The target is a bacterial DUF5615 domain-containing protein.

Target sequence: MKFILDANIPYSAKELFKRPYEVVHVRDVGLTHAGDEEIIVYSLRERAIVITRDMDFANIILHPIESHAGAVVLRFPSFFTAKQIKKFLARFLLMVDIDLLLNSITIVEPSRYRIRSKQ

Starting minibinder: NDEEPLATFTMEVELSNFKDLKNLSDEEALAAIVARSRRQFERGRAADPELKLMIVRVRIGKRVYLITFDADAPEPKVELVQ

The two are predicted to dock like this:
């Protein structure tokens, strides 16, 4: 299972993903300045779940669920440091059945998450 | 800030989120979700002993169940709330 970290995710958050999971940051694949559309094309091609803080990925009218391989949207307070983002992302990854993240939209807050799947 | 524990964790899911449970009866599917959620709570507690409560809100058809895992209780509480 593969993940792509959007530019608004700390690069060091890659360390949260251990075997057998693969992770890239948009910086690793030349997508640092890419718009949503390029990230979505990458997601679908590579079957990579997008991890982002951009709520546009939660909008199914803008980005239908079938247009990507999965999106995890972090609704964390804007004052969170990189360390805090990594801490609560790590907690979410521990608490979730990670297979549910494929072909779905997941909204993550520090102490809750909600999953929406295509039927 | 790094030591700011969250005592309660909440999940909102629906049966359609679980592709491997599609062919089960609603009763069997609920039991499977409870069993998975127990393991998730145990992992969360192992990583953070300050986690005291985990609440799973599960929609199955028109019904909504609330599954409550409490660090001080041996078994979860399952309630039909809708």
């Amino acid at each position: 299972m593969k993940f792509i970290l959007d530019a608004n995710i700390p690069y060091s958050a890659k360390e949260l993903f251990k075997r057998p999971y693969e992770v890239v940051h948009v910086r690793d694949v030349g997508l640092t300045h890419a718009g949503d559309e390029e990230i979505i094309v990458y997601s679908l091609r590579e079957r990579a779940i997008v991890i982002t803080r951009d709520m546009d990925f939660a909008n199914i009218i803008l980005h239908p669920i079938e247009s990507h391989a999965g999106a995890v949207v972090l609704r964390f307070p804007s004052f969170f440091t990189a360390k805090q983002i990594k801490k609560f992302l790590a907690r979410f990854l521990l608490m979730v059945d990670i297979d549910l993240l494929l072909n779905s939209i997941t909204i993550v807050e520090p102490s809750r998450y909600r999953i929406r799947s295509k039927q | 800030n790094d030591e700011e524990p969250l005592a309660t964790f909440t999940m909102e899911v629906e049966l359609s989120n679980f592709k491997d449970l599609k062919n089960l009866s609603d009763e069997e599917a609920l039991a499977a979700i409870v069993a998975r959620s127990r393991r998730q709570f145990e992992r969360g507690r192992a990583a953070d002993p300050e986690l005291k409560l985990m609440i799973v809100r599960v929609r199955i058809g028109k019904r909504v169940y609330l599954i409550t895992f409490d660090a001080d209780a041996p078994e979860p509480k399952v309630e039909l709330v809708q």

All structures and binding effects here are computed predictions, not laboratory measurements.

Can a mutant with E to D at position 12 out-bind the starting design, our first baseline? No, it ties in the prediction. The shorter acid keeps the salt bridge to target R112, the packing against R114 and the backbone hydrogen bonds that pair this binder strand with target Y113 and I115.

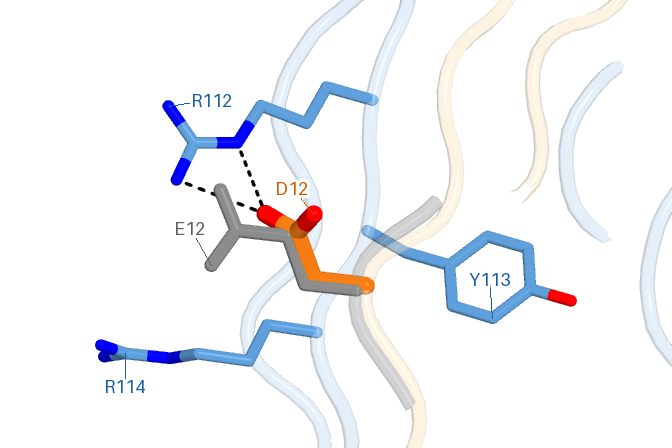
E to D at position 12, with the old side chain gray, the new one orange and target R112, Y113 and R114 blue. Only one of the repeated predictions is pictured each time, with dashes for its possible hydrogen bonds; the text counts only contacts that most of the models share.

Which binds more strongly, the baseline or a mutant with E to K at position 14? The baseline is predicted to. The glutamate on this strand only grazes target Q119, and lysine only grazes S117 and Q119, so direct contacts don't explain the cost of reversing the charge.

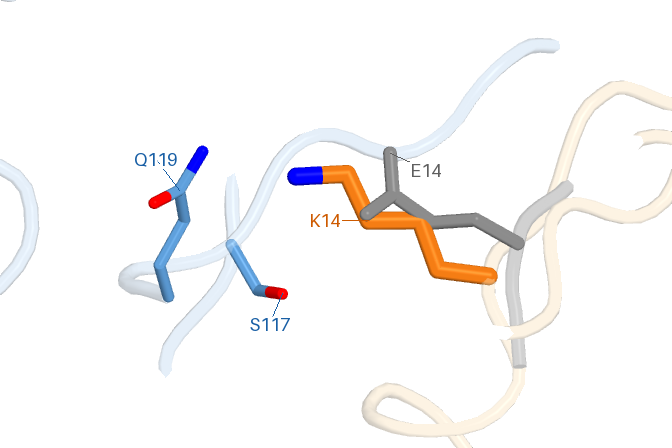
E to K at position 14, beside target S117 and Q119.

Is S to N at position 16 expected to increase affinity? No, no change is expected. With either small polar side chain, this loop position merely brushes target S117 and Q119.

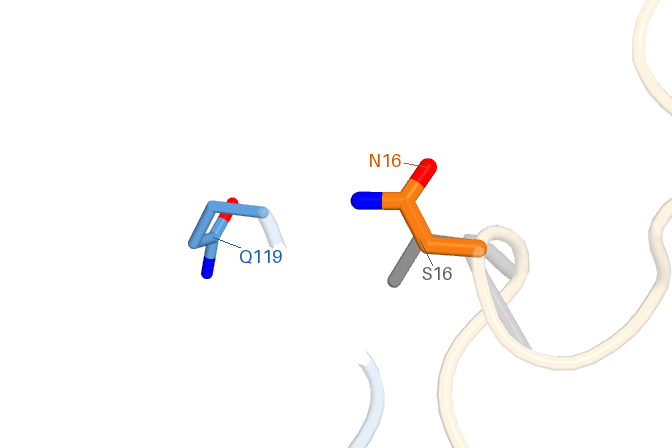
S to N at position 16, near target Q119.

If we swap F to E at position 9, does the binder hold on any differently? Yes, its predicted hold is far weaker. The ring reaches from the binder's first strand to target R91, M95, S111, R112 and Y113. The mutant cannot be placed reliably on the target, but burying a charge among those residues is probably costly.

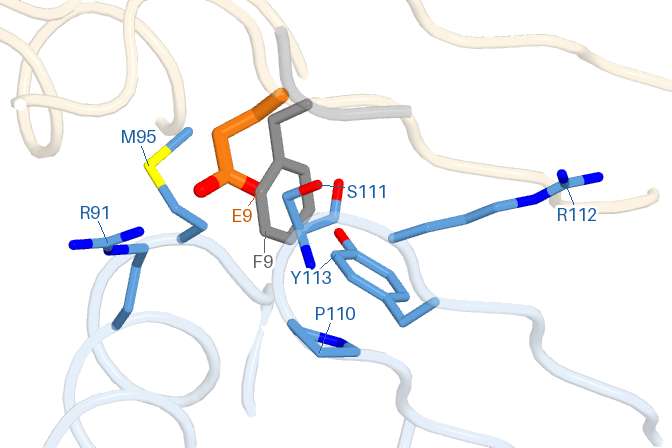
F to E at position 9, among target R91, M95 and P110 through Y113.

Is binding gained or reduced with P to L at position 5? Gained, by a large predicted margin, and this mutant becomes the baseline. Proline, in the binder's first helix, makes no lasting contact. Leucine rests against target F88 and P110, and its backbone hydrogen bonds to R91 and S111. Binder L6 also reaches target K87, and binder T8 adds a backbone hydrogen bond to target R91, suggesting that the whole segment settles more closely.

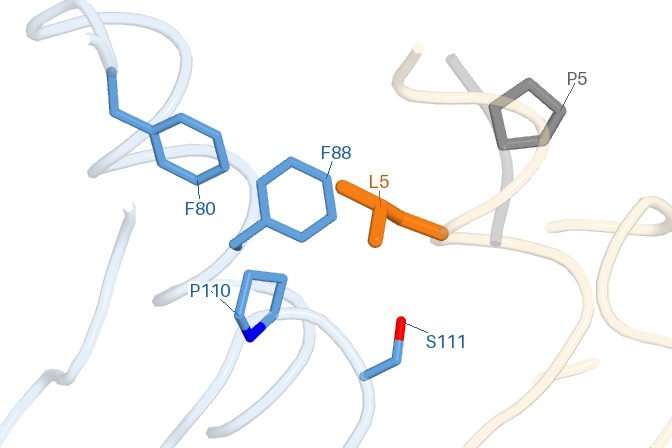
P to L at position 5, with the old binder overlaid on the new pose beside target F80, F88, P110 and S111.

Can A to T at position 7 beat the new baseline? No, its predicted binding falls short. Both residues only skim target R91, but binder D2 loses its salt bridge to target K87, and binder L5 leaves target F88 and P110. Threonine suits helices less well than alanine and may disturb this one.

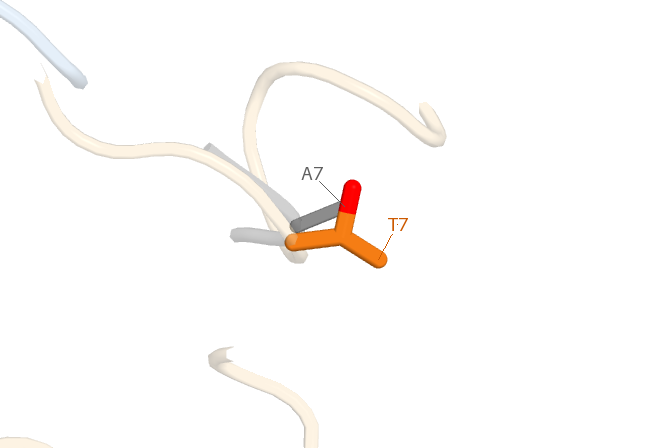
A to T at position 7, with no target residue close enough to draw.

Ranked against the baseline, how does A to G at position 7 fare? The baseline is predicted to bind far more strongly. Glycine makes no steady contact. Binder L5 trades its hydrogen bond to target R91 for packing and loses P110, while binder L6 loses target K87. A flexible glycine plausibly loosens the helix that presents both leucines.

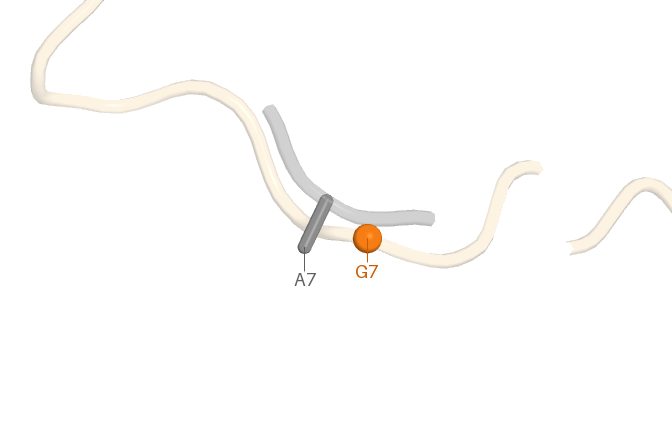
A to G at position 7, with no target residue within drawing range.

Should we expect higher affinity from L to N at position 6? No, a decrease is expected. Leucine lies against K87, F88 and R91 on a target helix. Polar asparagine keeps only the backbone hydrogen bond to R91, so lost nonpolar packing is the likely cause.

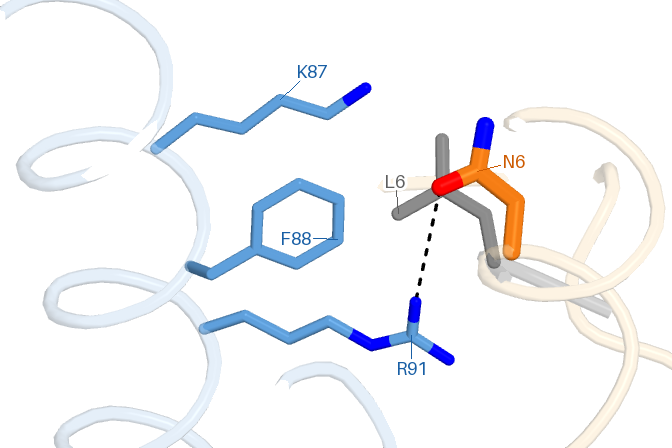
L to N at position 6, facing target K87, F88 and R91.

With A to E at position 7 and M to L at position 11, does the binder's grip change? Yes, the modelled grip is far weaker. Binder L11 meets target Y113 as methionine does, while binder E7 loses alanine's faint touch on target R91. Elsewhere, binder D2 loses its salt bridge to target K87, and binder L5 and R43 stop packing against target F88 and L94, respectively. Neither mutation can be blamed alone.

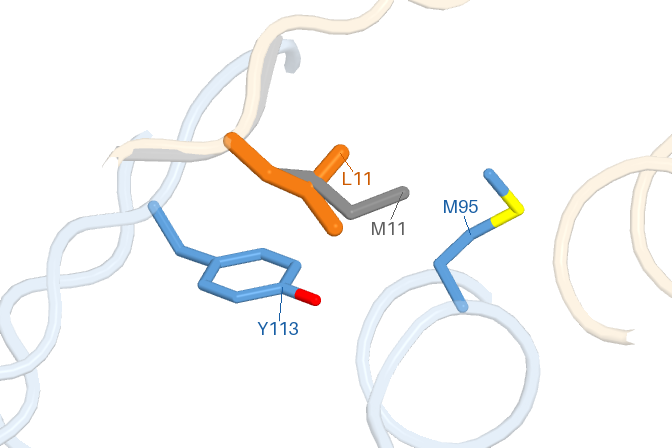
M to L at position 11, next to target M95 and Y113.

Does binding rise or fall with F to L at position 18 plus R to Q at position 43? It falls sharply in the prediction. Binder L18, in a loop, still meets target L100. On the binder's second helix, however, glutamine hardly reaches target L94, which the longer arginine both leans on and hydrogen bonds to. Binder Q40 gains packing with target M95, but binder E12, V13 and N17 all lose contacts with target I115. Either mutation, or both, could be responsible.

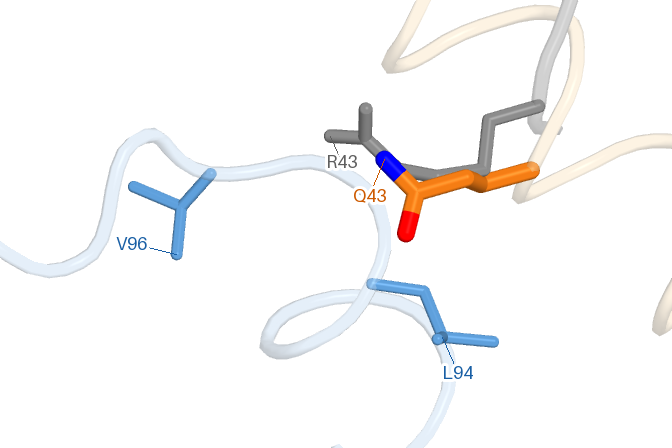
R to Q at position 43, near target L94 and V96.

Can a mutant with L to I at position 5 out-bind the baseline? No, it is predicted to fall short. Isoleucine keeps the backbone hydrogen bonds and target F88 but misses P110. Binder D2 loses its salt bridge, and binder L6 its packing against target K87 and R91. Branching right next to the backbone may fit this helix poorly.

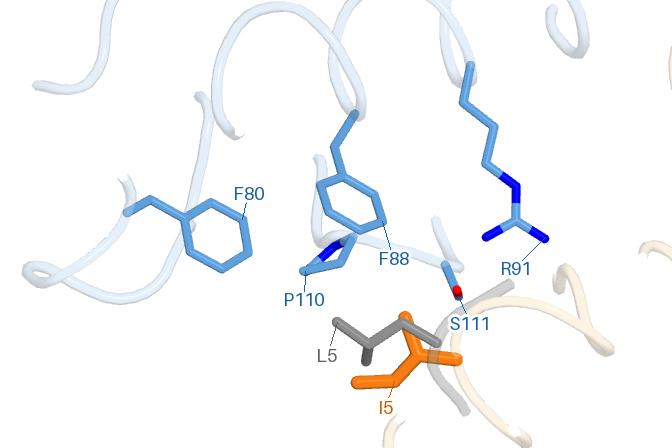
L to I at position 5, among target F80, F88, R91, P110 and S111.

Which is stronger, the baseline or a mutant with F to W at position 9 and N to I at position 17? The baseline has the stronger computed binding. Tryptophan adds contact with target F92, but binder M54 loses target M95. In the loop, isoleucine gains target L100 and gives up asparagine's hydrogen bond to S117. Crowding or the missing bond could be the cost, and this pair cannot separate them.

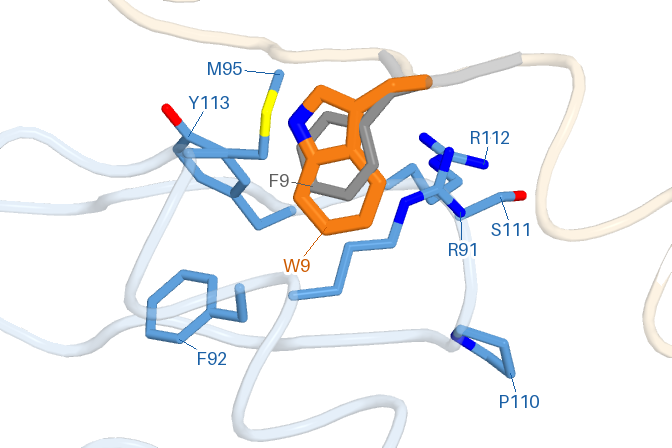
F to W at position 9, among target R91, F92, M95 and P110 through Y113.

Is F to M at position 9 expected to raise affinity? Yes, an increase is expected, and this mutant becomes the baseline. Methionine keeps the ring's partners, target R91, M95, S111 and Y113, and both it and binder T10 now lie against target R112. Binder R43 gains a hydrogen bond to the target's M95 backbone, though binder L6 loses target K87. A flexible nonpolar chain may fit more easily between the target's helix and strand.

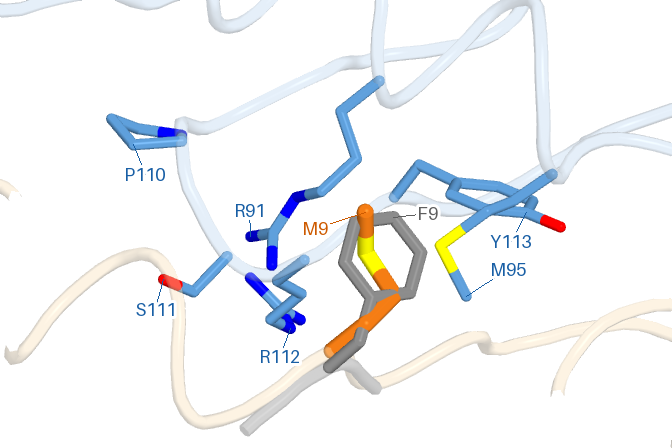
F to M at position 9, surrounded by target R91, M95 and P110 through Y113.

If we swap D to E at position 2, does the binder hold on differently? Not really, the predicted hold is about the same. From the first helix, either acid hydrogen bonds to target Q84, forms a salt bridge with K87 and rests on F88.

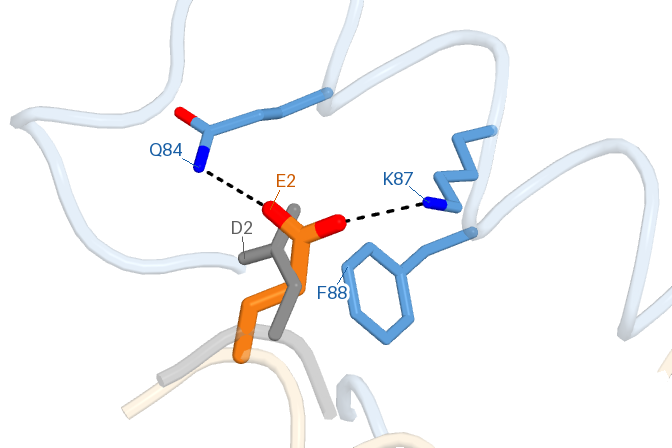
D to E at position 2, facing target Q84, K87 and F88.

Is binding gained or reduced with D to T at position 2? Neither, predicted binding is essentially unchanged. Threonine keeps target F88 but drops the polar links to Q84 and K87, while binder L6 regains target K87. Those links may be worth little, or the regained packing may compensate.

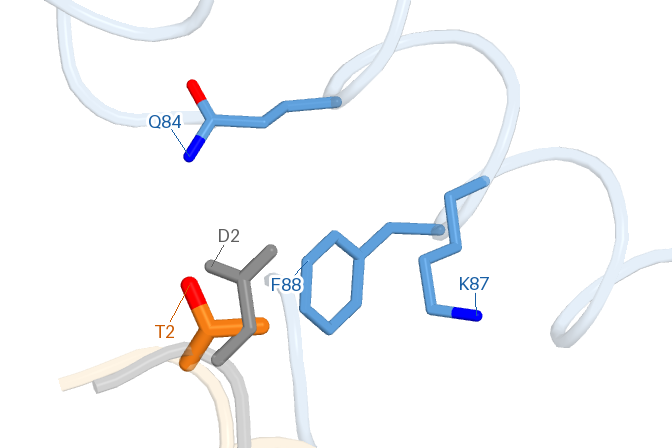
D to T at position 2, beside target Q84, K87 and F88.

Can M to T at position 9 with E to Y at position 12 beat the baseline? No, the prediction is a tie. Of methionine's partners, threonine keeps only target M95, and tyrosine replaces the salt bridge to target R112 with packing. Target R91 loses hydrogen bonds to binder L5 and T8 but gains a salt bridge with binder D48. Gains and losses may cancel, so neither mutation is shown to be neutral alone.

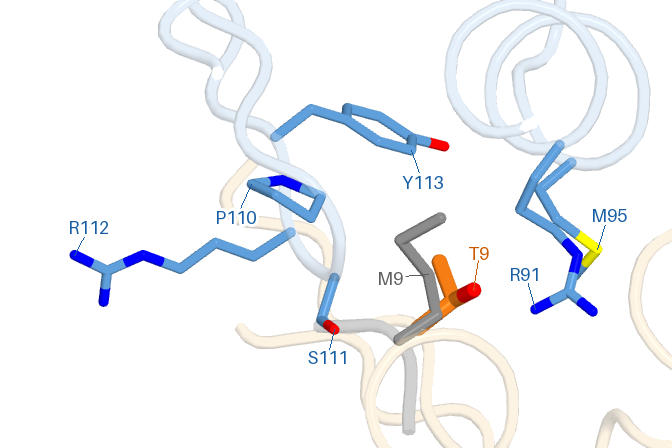
M to T at position 9, with target R91, M95 and P110 through Y113.

Which binds more strongly, the baseline or a mutant with M to A at position 11 and Q to L at position 40? The mutant is predicted to, and it becomes the baseline. Alanine still touches target Y113. On the second helix, leucine trades glutamine's hydrogen bond to the target's M95 backbone for packing against M95 and V96. Binder E12 adds a salt bridge to target R114, and binder R43 shifts a hydrogen bond from target M95 to V96. Leucine plausibly suits this greasy patch, but the credit belongs to the pair.

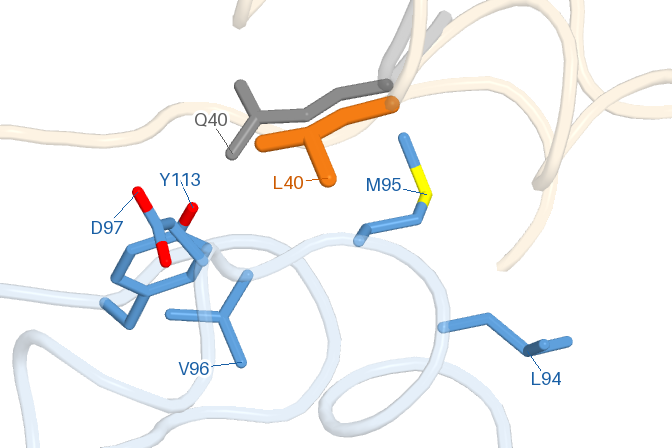
Q to L at position 40, facing target L94 through D97 and Y113.

Is L to E at position 5 expected to increase affinity? No, it should stay about level in the prediction. Glutamate still lies against target F88 and P110 and hydrogen bonds to R91 and S111, though binder E12 loses its salt bridge to target R114. Fit seems to matter more here than greasiness.

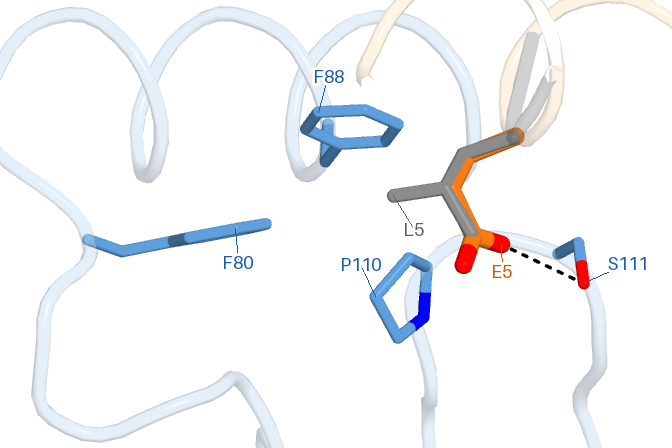
L to E at position 5, near target F80, F88, P110 and S111.

Does swapping E to Q at position 12 change the binder's hold? Not really, the modelled hold is much as before. Glutamine replaces the salt bridges to target R112 and R114 with a hydrogen bond to R112. Backbone pairing with target Y113 and I115 survives, so the charge appears dispensable.

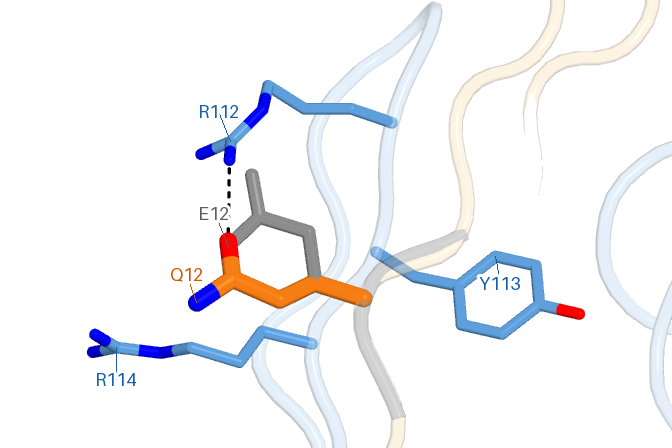
E to Q at position 12, alongside target R112, Y113 and R114.

The best design overall carries P to L at position 5, F to M at position 9, M to A at position 11 and Q to L at position 40. It is predicted to bind far better than the start, with a confidently modelled interface.

Final sequence: NDEELLATMTAEVELSNFKDLKNLSDEEALAAIVARSRRLFERGRAADPELKLMIVRVRIGKRVYLITFDADAPEPKVELVQ

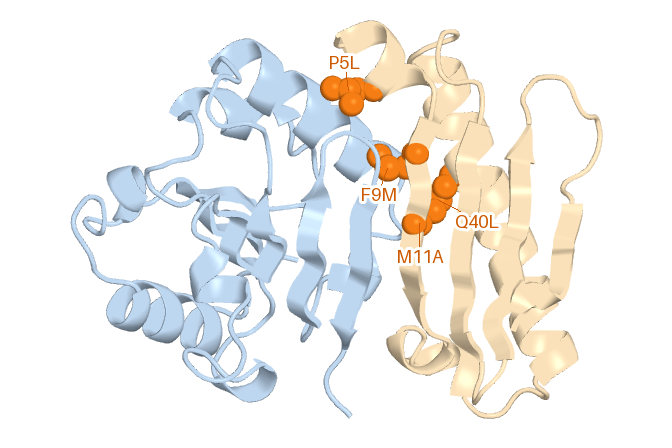
The final complex, with the target pale blue, the binder pale orange and the side chains that differ from the start as orange spheres.

Against this target, the predictions favor a binder strand whose backbone pairs with target S111, Y113 and I115 through positions 10 and 12. Flexible, nonpolar methionine suits binder position 9, where glutamate is very costly, while position 12 accepts either acid or glutamine. Lysine at position 14 is best avoided.

In the binder's first helix, which covers target F88, R91 and P110, they favor leucine or glutamate over proline or isoleucine at position 5, nonpolar leucine at 6, and alanine over threonine or glycine at 7. Position 2 is forgiving. Around target L94 through V96, they favor leucine at binder position 40, together with alanine at 11. Binder R43 and F18 are worth keeping, since replacing them together sharply weakens predicted binding.